Biochemist: The target is a ricin B lectin domain-containing protein from Neoptera, and the binder is a nanobody.

Target sequence: MPYFYIQNIEIELVLDLKEAEDEGEDEVLMYPYHGGPNQLWEYKDGMIYSKHNGLVLDLNVETGNVSTHEAHGGPNQKWHFDEDGTIRSDVEDLVLDISEGRIEPGTRVIGYSKHGGPNQIFRMVTVDEE

Starting nanobody: EVQLVESGGGLVQPGGSLRLSCTASGMDISSRQAGWYRQAPGNQRELAATITSKGRIYYADSVKGRFTISRDKNTVYLQMNSLKPEDTAVYYCHLVDERSIFTGVSYWGQGTQVTVSS

Co-folded model of the target and the binder:
């Protein structure tokens, strides 16, 4: 599978992995595209792998936060790119969501109940290798 | 296939100005995401400025207030004022070609050198 970035269709920022500085979890947030490996992903076995660290998108079911963790294949690491542009977790009806519909760079990405608003609609953009 | 051709780079003294142009052959980019990125030797490529399909503009903090992005039907521009030696880099044009509402392909130009040196 080629690498791609995941862009919100309304604000056109992309999913960006920010490494934790200390003991905290890595953060997934919305940021302008720059092409670094922390903004590139690959889809394999229903999981979304970061090019940066090889870990997978992981939904914390207690907090709703999205981060990256070692792959174990549980439902909180399984994602579906649905035809309506949502990216749906196997955890019930949760989808990737820009927290509170904010538009600023640095806004967090969470898992949230699907409502189909623009802050839950994403586009996969394939990266040209040249 | 979309072709991007950058121009306007060159050598300039600190405090000077340059205007970069990127022309997308055969494509109307007035409603498409396009932007300028830069890469200095030994560094990763970084954002300078981008303009979304809906006209929203994002600038890197390091250039905000000095650079201005704009576009017309087939060209995206970067007006660079108050240039500093730290702005020295190869500047790349970037365009997103939307294939459907939920899919796209990104394209990069070949780059144009900007050198700010006294």
């Amino acid at each position: 599978m080629p690498y791609f970035y995941i862009q919100n269709i309304e604000i056109e920022l992309v999913l960006d992995l920010k490494e934790a500085e200390d003991e905290g979890e890595d953060e997934v947030l919305m940021y302008p595209y720059h092409g670094g490996p922390n903004q590139l992903w690959e889809y394999k076995d229903g999981m979304i792998y970061s090019k940066h660290n090889g870990l997978v998108l992981d939904l914390n079911v207690e907090t709703g936060n999205v981060s990256t963790h070692e792959a174990h294949g549980g439902p909180n690491q399984k994602w579906h790119f649905d035809e309506d542009g949502t990216i749906r977790s196997d955890v019930e009806d949760l989808v990737l969501d820009i927290s509170e519909g904010r538009i600023e760079p640095g806004t967090r990405v969470i898992g949230y109940s699907k409502h189909g608003g623009p802050n839950q609609i994403f586009r996969m953009v394939t990266v040209d290798e040249e | 296939e979309v072709q991007l051709v950058e121009s306007g780079g060159g050598l300039v003294q600190p405090g000077g100005s340059l205007r970069l142009s990127c022309t997308a052959s055969g494509m109307d980019i007035s409603s498409r995401q396009a932007g300028w990125y830069r890469q200095a030797p030994g560094n990763q490529r970084e954002l300078a400025a981008t303009i979304t399909s809906k006209g929203r503009i994002y600038y890197a903090d390091s250039v905000k207030g000095r650079f201005t992005i704009s576009r017309d039907k087939n060209t995206v521009y970067l007006q660079m004022n108050s240039l500093k030696p730290e702005d020295t880099a190869v500047y790349y044009c970037h365009l997103v070609d939307e294939r459907s509402i939920f899919t796209g392909v990104s394209y990069w130009g070949q780059g144009t050198q900007v050198t700010v040196s006294s």

Where is the site?

Structural biologist: Numbering each chain sequentially, the binder's CDR3 pairs its backbone with the target strand from R123 to T126. CDR2 meets the target loop from I9 to E12, and the framework rests against target Y33 and H34. All structures and binding effects here are computed and would need confirming by experiment.

Biochemist: The first design changes the binder from S to W at position 53 and F to L at position 102. The serine hydrogen-bonds to target E12, and the phenylalanine lies against target E83 to G85 and I121. Better, worse or a tie?

Structural biologist: Better, by prediction, so it becomes the running best. The tryptophan contacts target I9 and R123 and hydrogen-bonds to the I9 backbone. The leucine keeps target G85 and a backbone bond to M124. Extra buried surface at position 53 may help, but neither mutation is isolated.

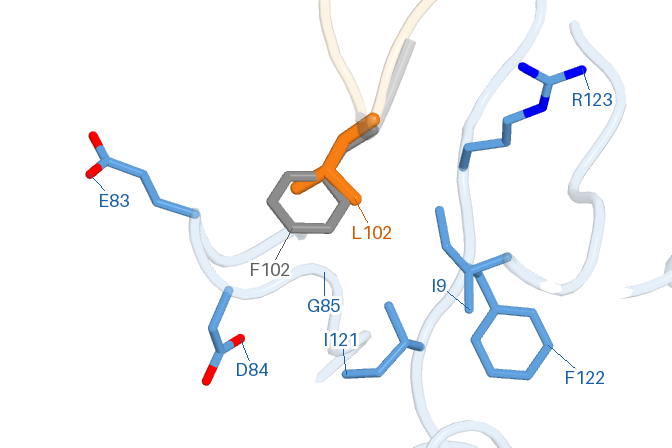
F to L at position 102, old side chain gray and new orange, with target residues including E83, G85 and I121 in blue. Each close-up shows one of several predicted models, with close polar atoms joined by dashes; the text follows the consensus of the predictions, so the two can differ.

Biochemist: Next come E to Y at position 98, T to D at 103 and V to T at 105. The glutamate forms a salt bridge with target R123, while the others graze the target strand. Does binding get worse or better?

Structural biologist: Far worse, the predictions say. The tyrosine rests on target R123 without pairing its charge, and the other two remain peripheral. Losing the salt bridge is a plausible cause.

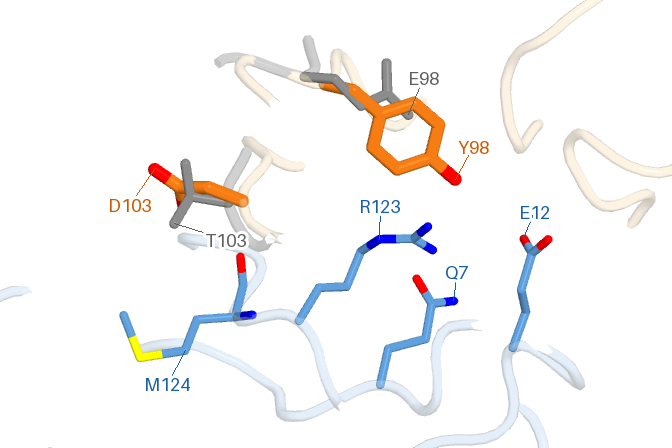
E to Y at position 98 and T to D at 103, near target R123 and M124.

Biochemist: Take T to S at position 52, V to F at 96 and S to A at 106. The threonine skims target E12, the valine contacts V125, and the serine pairs backbones with T126. How is the thermodynamic favourability of binding affected?

Structural biologist: It is predicted to drop sharply. The binder cannot be placed reliably, so there are no new contacts to read. A ring at position 96 may be too bulky.

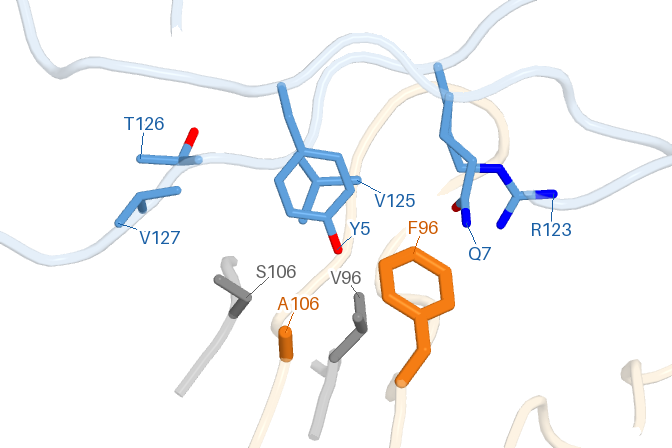
S to A at position 106 and V to F at 96, near target Y5, V125 and T126.

Biochemist: What about L to F at position 102 with T to G at 103? The leucine meets target G85 and M124, and the threonine brushes R123 and M124. Does this favour binding or disfavour it?

Structural biologist: It strongly disfavours it in the model. The binder shifts, putting the phenylalanine against target D128 and pairing the glycine with T126. Glycine's flexibility might let the strands slip out of register.

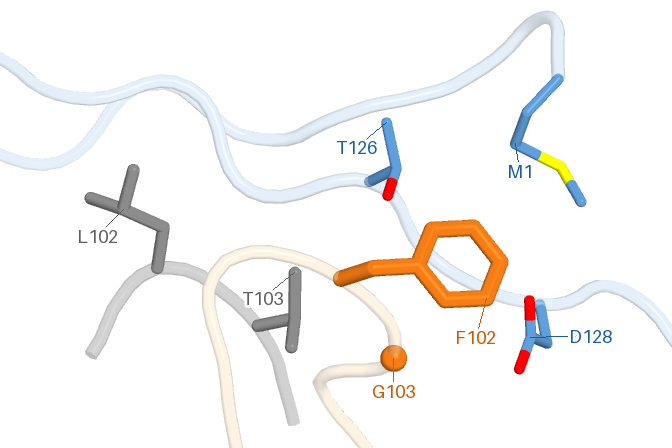
L to F at position 102 and T to G at 103, with the old binder overlaid on the new pose, near target T126 and D128.

Biochemist: Another design has I to T at position 101, L to G at 102 and S to Q at 106. The isoleucine lightly touches target I9 and R123, and the others pair backbones with M124 and T126. Is that likely to hurt the interaction?

Structural biologist: Yes, it is expected to hurt badly, and no dependable pose emerges. Removing two hydrophobic side chains and adding glycine may leave CDR3 too loose.

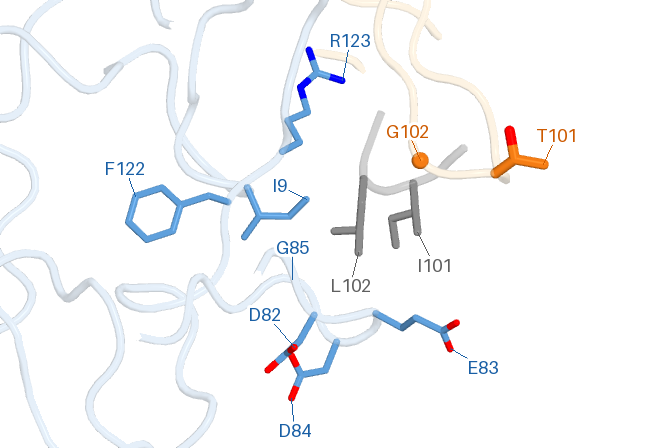
L to G at position 102 and I to T at 101, overlaid on the earlier pose, near target I9, G85 and R123.

Biochemist: Now R to I at position 56, V to I at 96 and T to N at 103. The arginine skims target E10, I11 and I103, the valine sits on V125, and the threonine grazes the strand. Better, worse or a tie?

Structural biologist: Much worse, as modelled. Position 56 has no lasting contact, the asparagine stays peripheral, and binder I96 reaches target R123 as well as V125. Binder W53 loses its contact with that arginine, so crowding is one possibility.

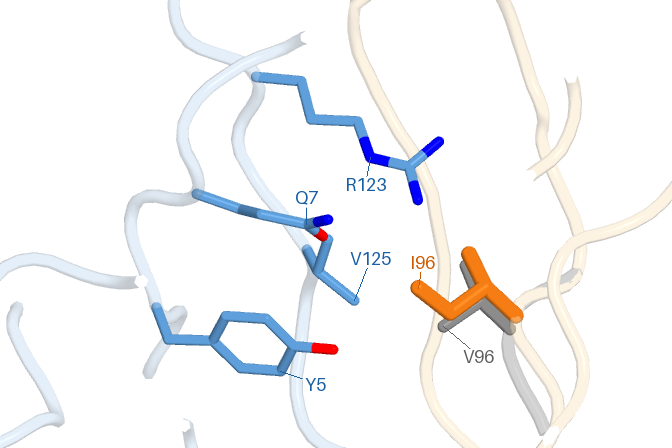
V to I at position 96, near target R123 and V125.

Biochemist: Consider T to W at position 103 and S to E at 106. The threonine hardly reaches target R123 and M124, and the serine holds T126 through its backbone. Does binding get worse or better?

Structural biologist: Predicted binding gets better, and both mutations join the running best. The tryptophan lies against target F4 and M124. The glutamate keeps the backbone pairing, hydrogen-bonds to target Y33 and contacts V127. Both give underused positions side-chain contacts, so either could be responsible.

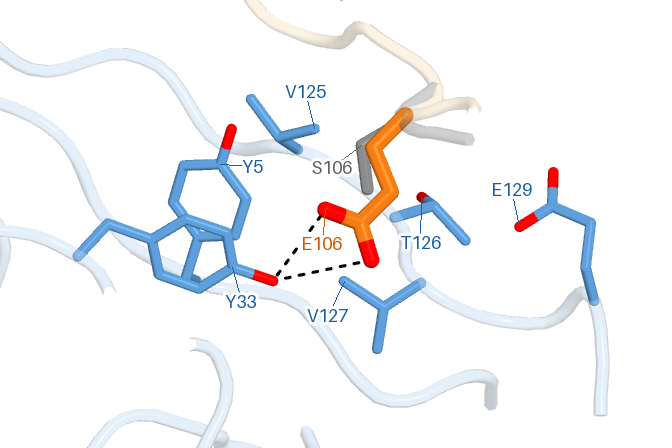
S to E at position 106, near target Y33, T126 and V127.

Biochemist: Then V to I at position 96 and V to A at 105. The first valine rests on target V125, and the second just brushes V125 and T126. What happens to the favourability of binding?

Structural biologist: It falls steeply in the predictions. Both replacements keep those contacts, but binder Q33 loses its hydrogen bond to target Q7, and binder R56 its salt bridge to target E12. Extra bulk at position 96 may disturb its neighbours, though the alanine could also matter.

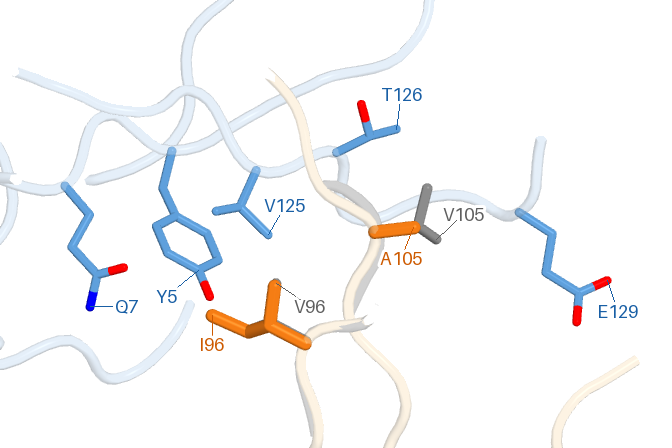
V to I at position 96 and V to A at 105, near target Q7, V125 and T126.

Biochemist: Try L to M at position 102 and G to D at 104. The leucine now contacts target F81, E83 and M124, and the glycine pairs backbones with M124 and T126. Is binding favoured or disfavoured?

Structural biologist: Neither, it seems from the model, so the running best stays. The methionine adds target D82 and G85, and the aspartate keeps the pairing while forming a salt bridge with target R123. The added contacts don't explain the tie.

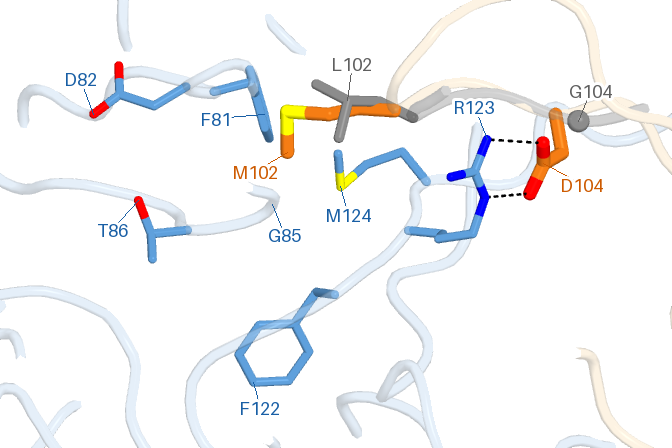
L to M at position 102 and G to D at 104, near target F81, R123 and M124.

Biochemist: Here is R to G at position 56 with L to F at 102. The arginine contacts target I11 and pairs with E12's charge, and the leucine sits against F81, E83 and M124. Is this likely to hurt?

Structural biologist: Yes, predicted binding weakens. The glycine makes no persistent contact, and the phenylalanine leaves target F81 for I9, D84, G85 and I121. The lost salt bridge or the repositioned side chain could account for it.

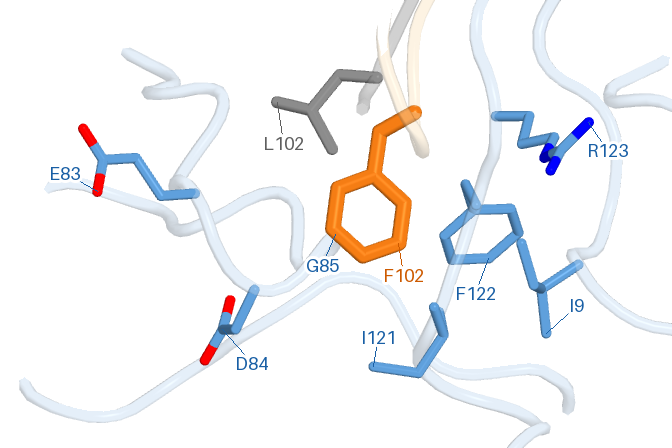
L to F at position 102, near target I9, E83, G85 and I121.

Biochemist: Suppose R to K at position 56, L to S at 102 and V to A at 105. The arginine holds target I11 and E12, the leucine lies by F81 and M124, and the valine skims the strand. Better, worse or a tie?

Structural biologist: Far worse, by prediction, with no trustworthy placement of the binder. Lysine keeps the charge, so I suspect the loss of hydrophobic bulk at position 102, but no contacts confirm that.

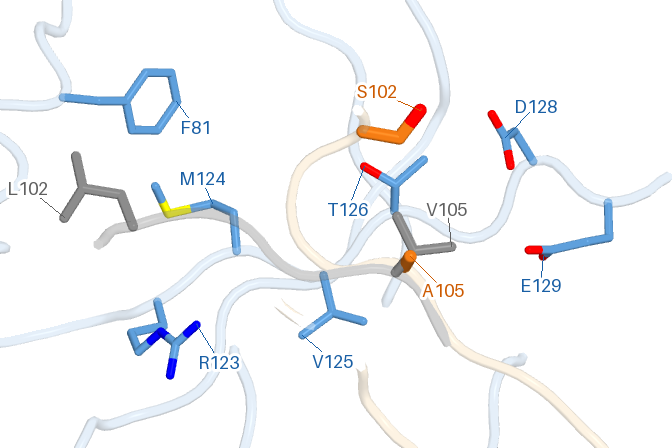
L to S at position 102 and V to A at 105, overlaid on the earlier pose, near target F81, M124 and T126.

Biochemist: What of W to S at position 53 and L to F at 102? The tryptophan covers target Q7, R123 and V125, and the leucine meets F81, E83 and M124. Does binding get worse or better?

Structural biologist: Much worse, as computed. The serine hydrogen-bonds to target E12 again, and the phenylalanine returns to E83 to G85 and I121. This suggests that the binder's W53 and L102 pair still matters alongside the later mutations.

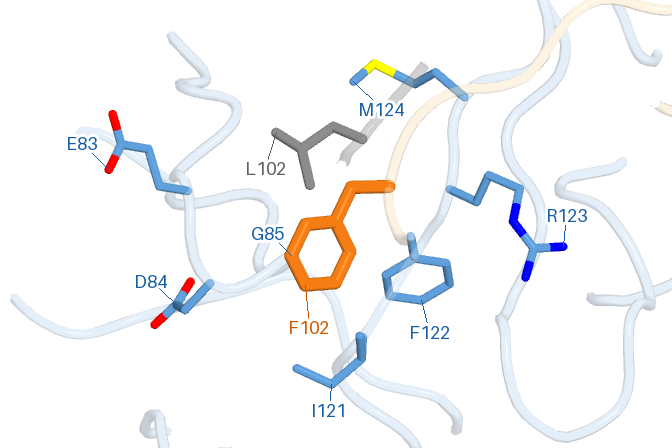
L to F at position 102, near target E83, D84, G85 and I121.

Biochemist: Next, Y to H at position 58, G to L at 104 and V to I at 105. The tyrosine leans on target E12, the glycine pairs with M124 and T126, and the valine grazes V125 and T126. How does the favourability of binding respond?

Structural biologist: It is predicted to go up, making this the running best. The histidine hydrogen-bonds to target E12. The leucine keeps the backbone pairing and covers target R123 and V125, while the isoleucine stays marginal. The new bond and nonpolar packing may both contribute.

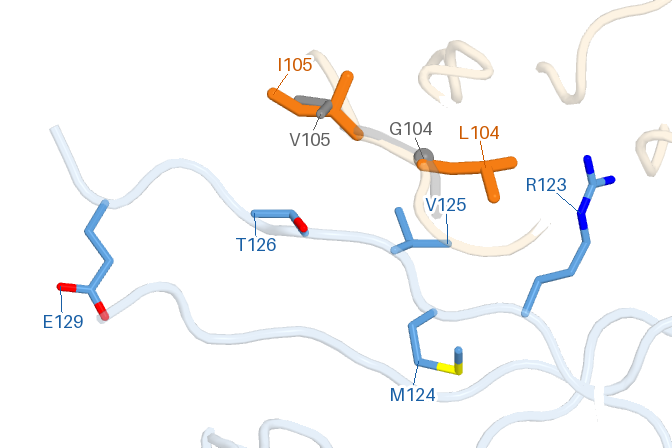
G to L at position 104 and V to I at 105, along target R123 to T126.

Biochemist: Take R to W at position 56, L to M at 104 and I to W at 105. The arginine engages target I11 and E12, the leucine covers R123 and V125, and the isoleucine skims V125 and T126. Does that favour binding or disfavour it?

Structural biologist: It heavily disfavours it in the model. The methionine keeps the leucine's contacts and binder W105 meets target T126. Binder W56 retains target I11 but cannot form the salt bridge to E12, which may be the main cost.

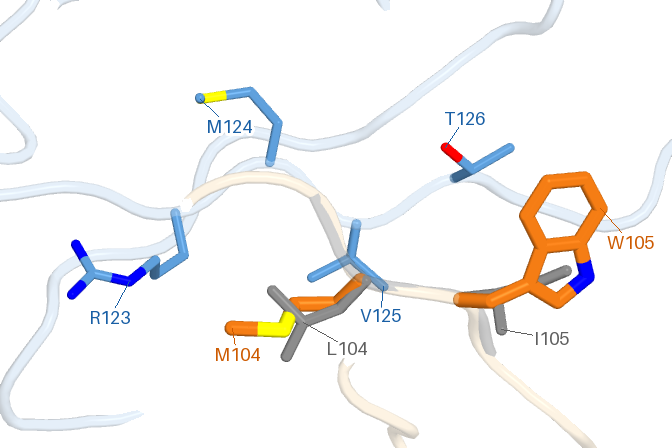
L to M at position 104 and I to W at 105, along target R123 to T126.

Biochemist: And W to H at position 53, L to T at 102 and L to F at 104? The tryptophan spans target Q7, I9, R123 and V125. The first leucine touches target E83, and the second R123 and V125. Would this hurt the interaction?

Structural biologist: Yes, severely, by prediction. The histidine keeps only target I9, while the other two preserve most contacts. Salt bridges from binder R56 to target E12 and binder E98 to target R123 disappear. The smaller ring may leave that region less well supported.

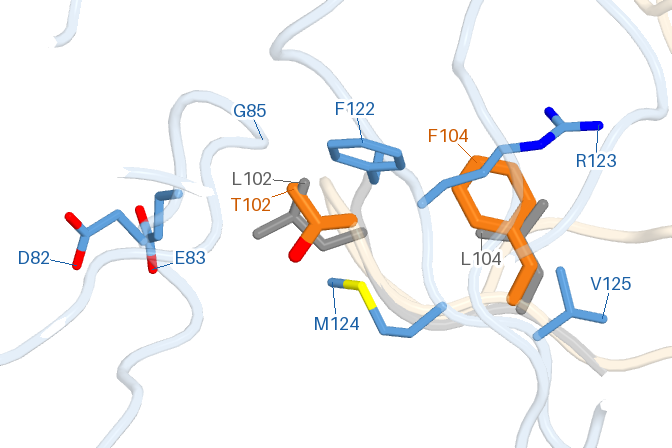
L to F at position 104 and L to T at 102, near target E83, R123 and V125.

Biochemist: Which design is best overall?

Structural biologist: The one combining S to W at position 53, Y to H at 58, F to L at 102, T to W at 103, G to L at 104, V to I at 105 and S to E at 106. Its predicted binding is far better than the starting design's, and its interface is confidently modelled.

Final nanobody: EVQLVESGGGLVQPGGSLRLSCTASGMDISSRQAGWYRQAPGNQRELAATITWKGRIHYADSVKGRFTISRDKNTVYLQMNSLKPEDTAVYYCHLVDERSILWLIEYWGQGTQVTVSS

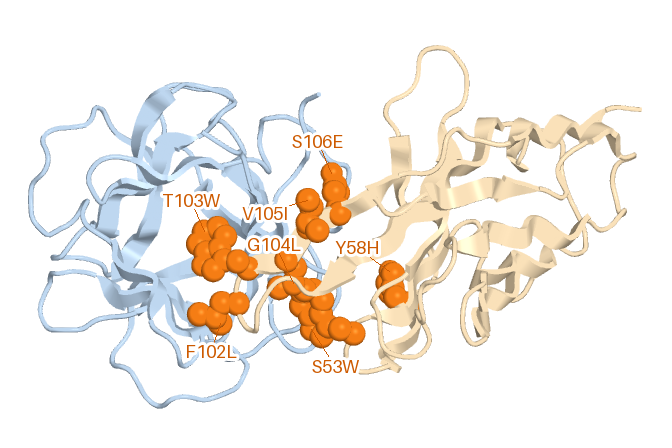
The final complex, target pale blue and binder pale orange, with side chains that differ from the start as orange spheres.

Biochemist: What does this target want from a binder?

Structural biologist: The predictions favour a CDR3 whose backbone pairs with target M124 and T126 through positions 102, 104 and 106. Along it they favour an aliphatic chain such as leucine at 102, tryptophan at 103 against target F4, F81 and M124, leucine at 104 over target R123 and V125, and glutamate at 106 facing target Y33. Elsewhere they favour tryptophan at position 53 beside target I9, arginine at 56 and histidine at 58 for target E12, and glutamate at 98 for target R123.

They disfavour designs that enlarge binder V96, remove the charges at positions 56 or 98, shrink position 53, or put phenylalanine or a small residue at 102. Every design changes several residues together, so each single-position preference remains an inference.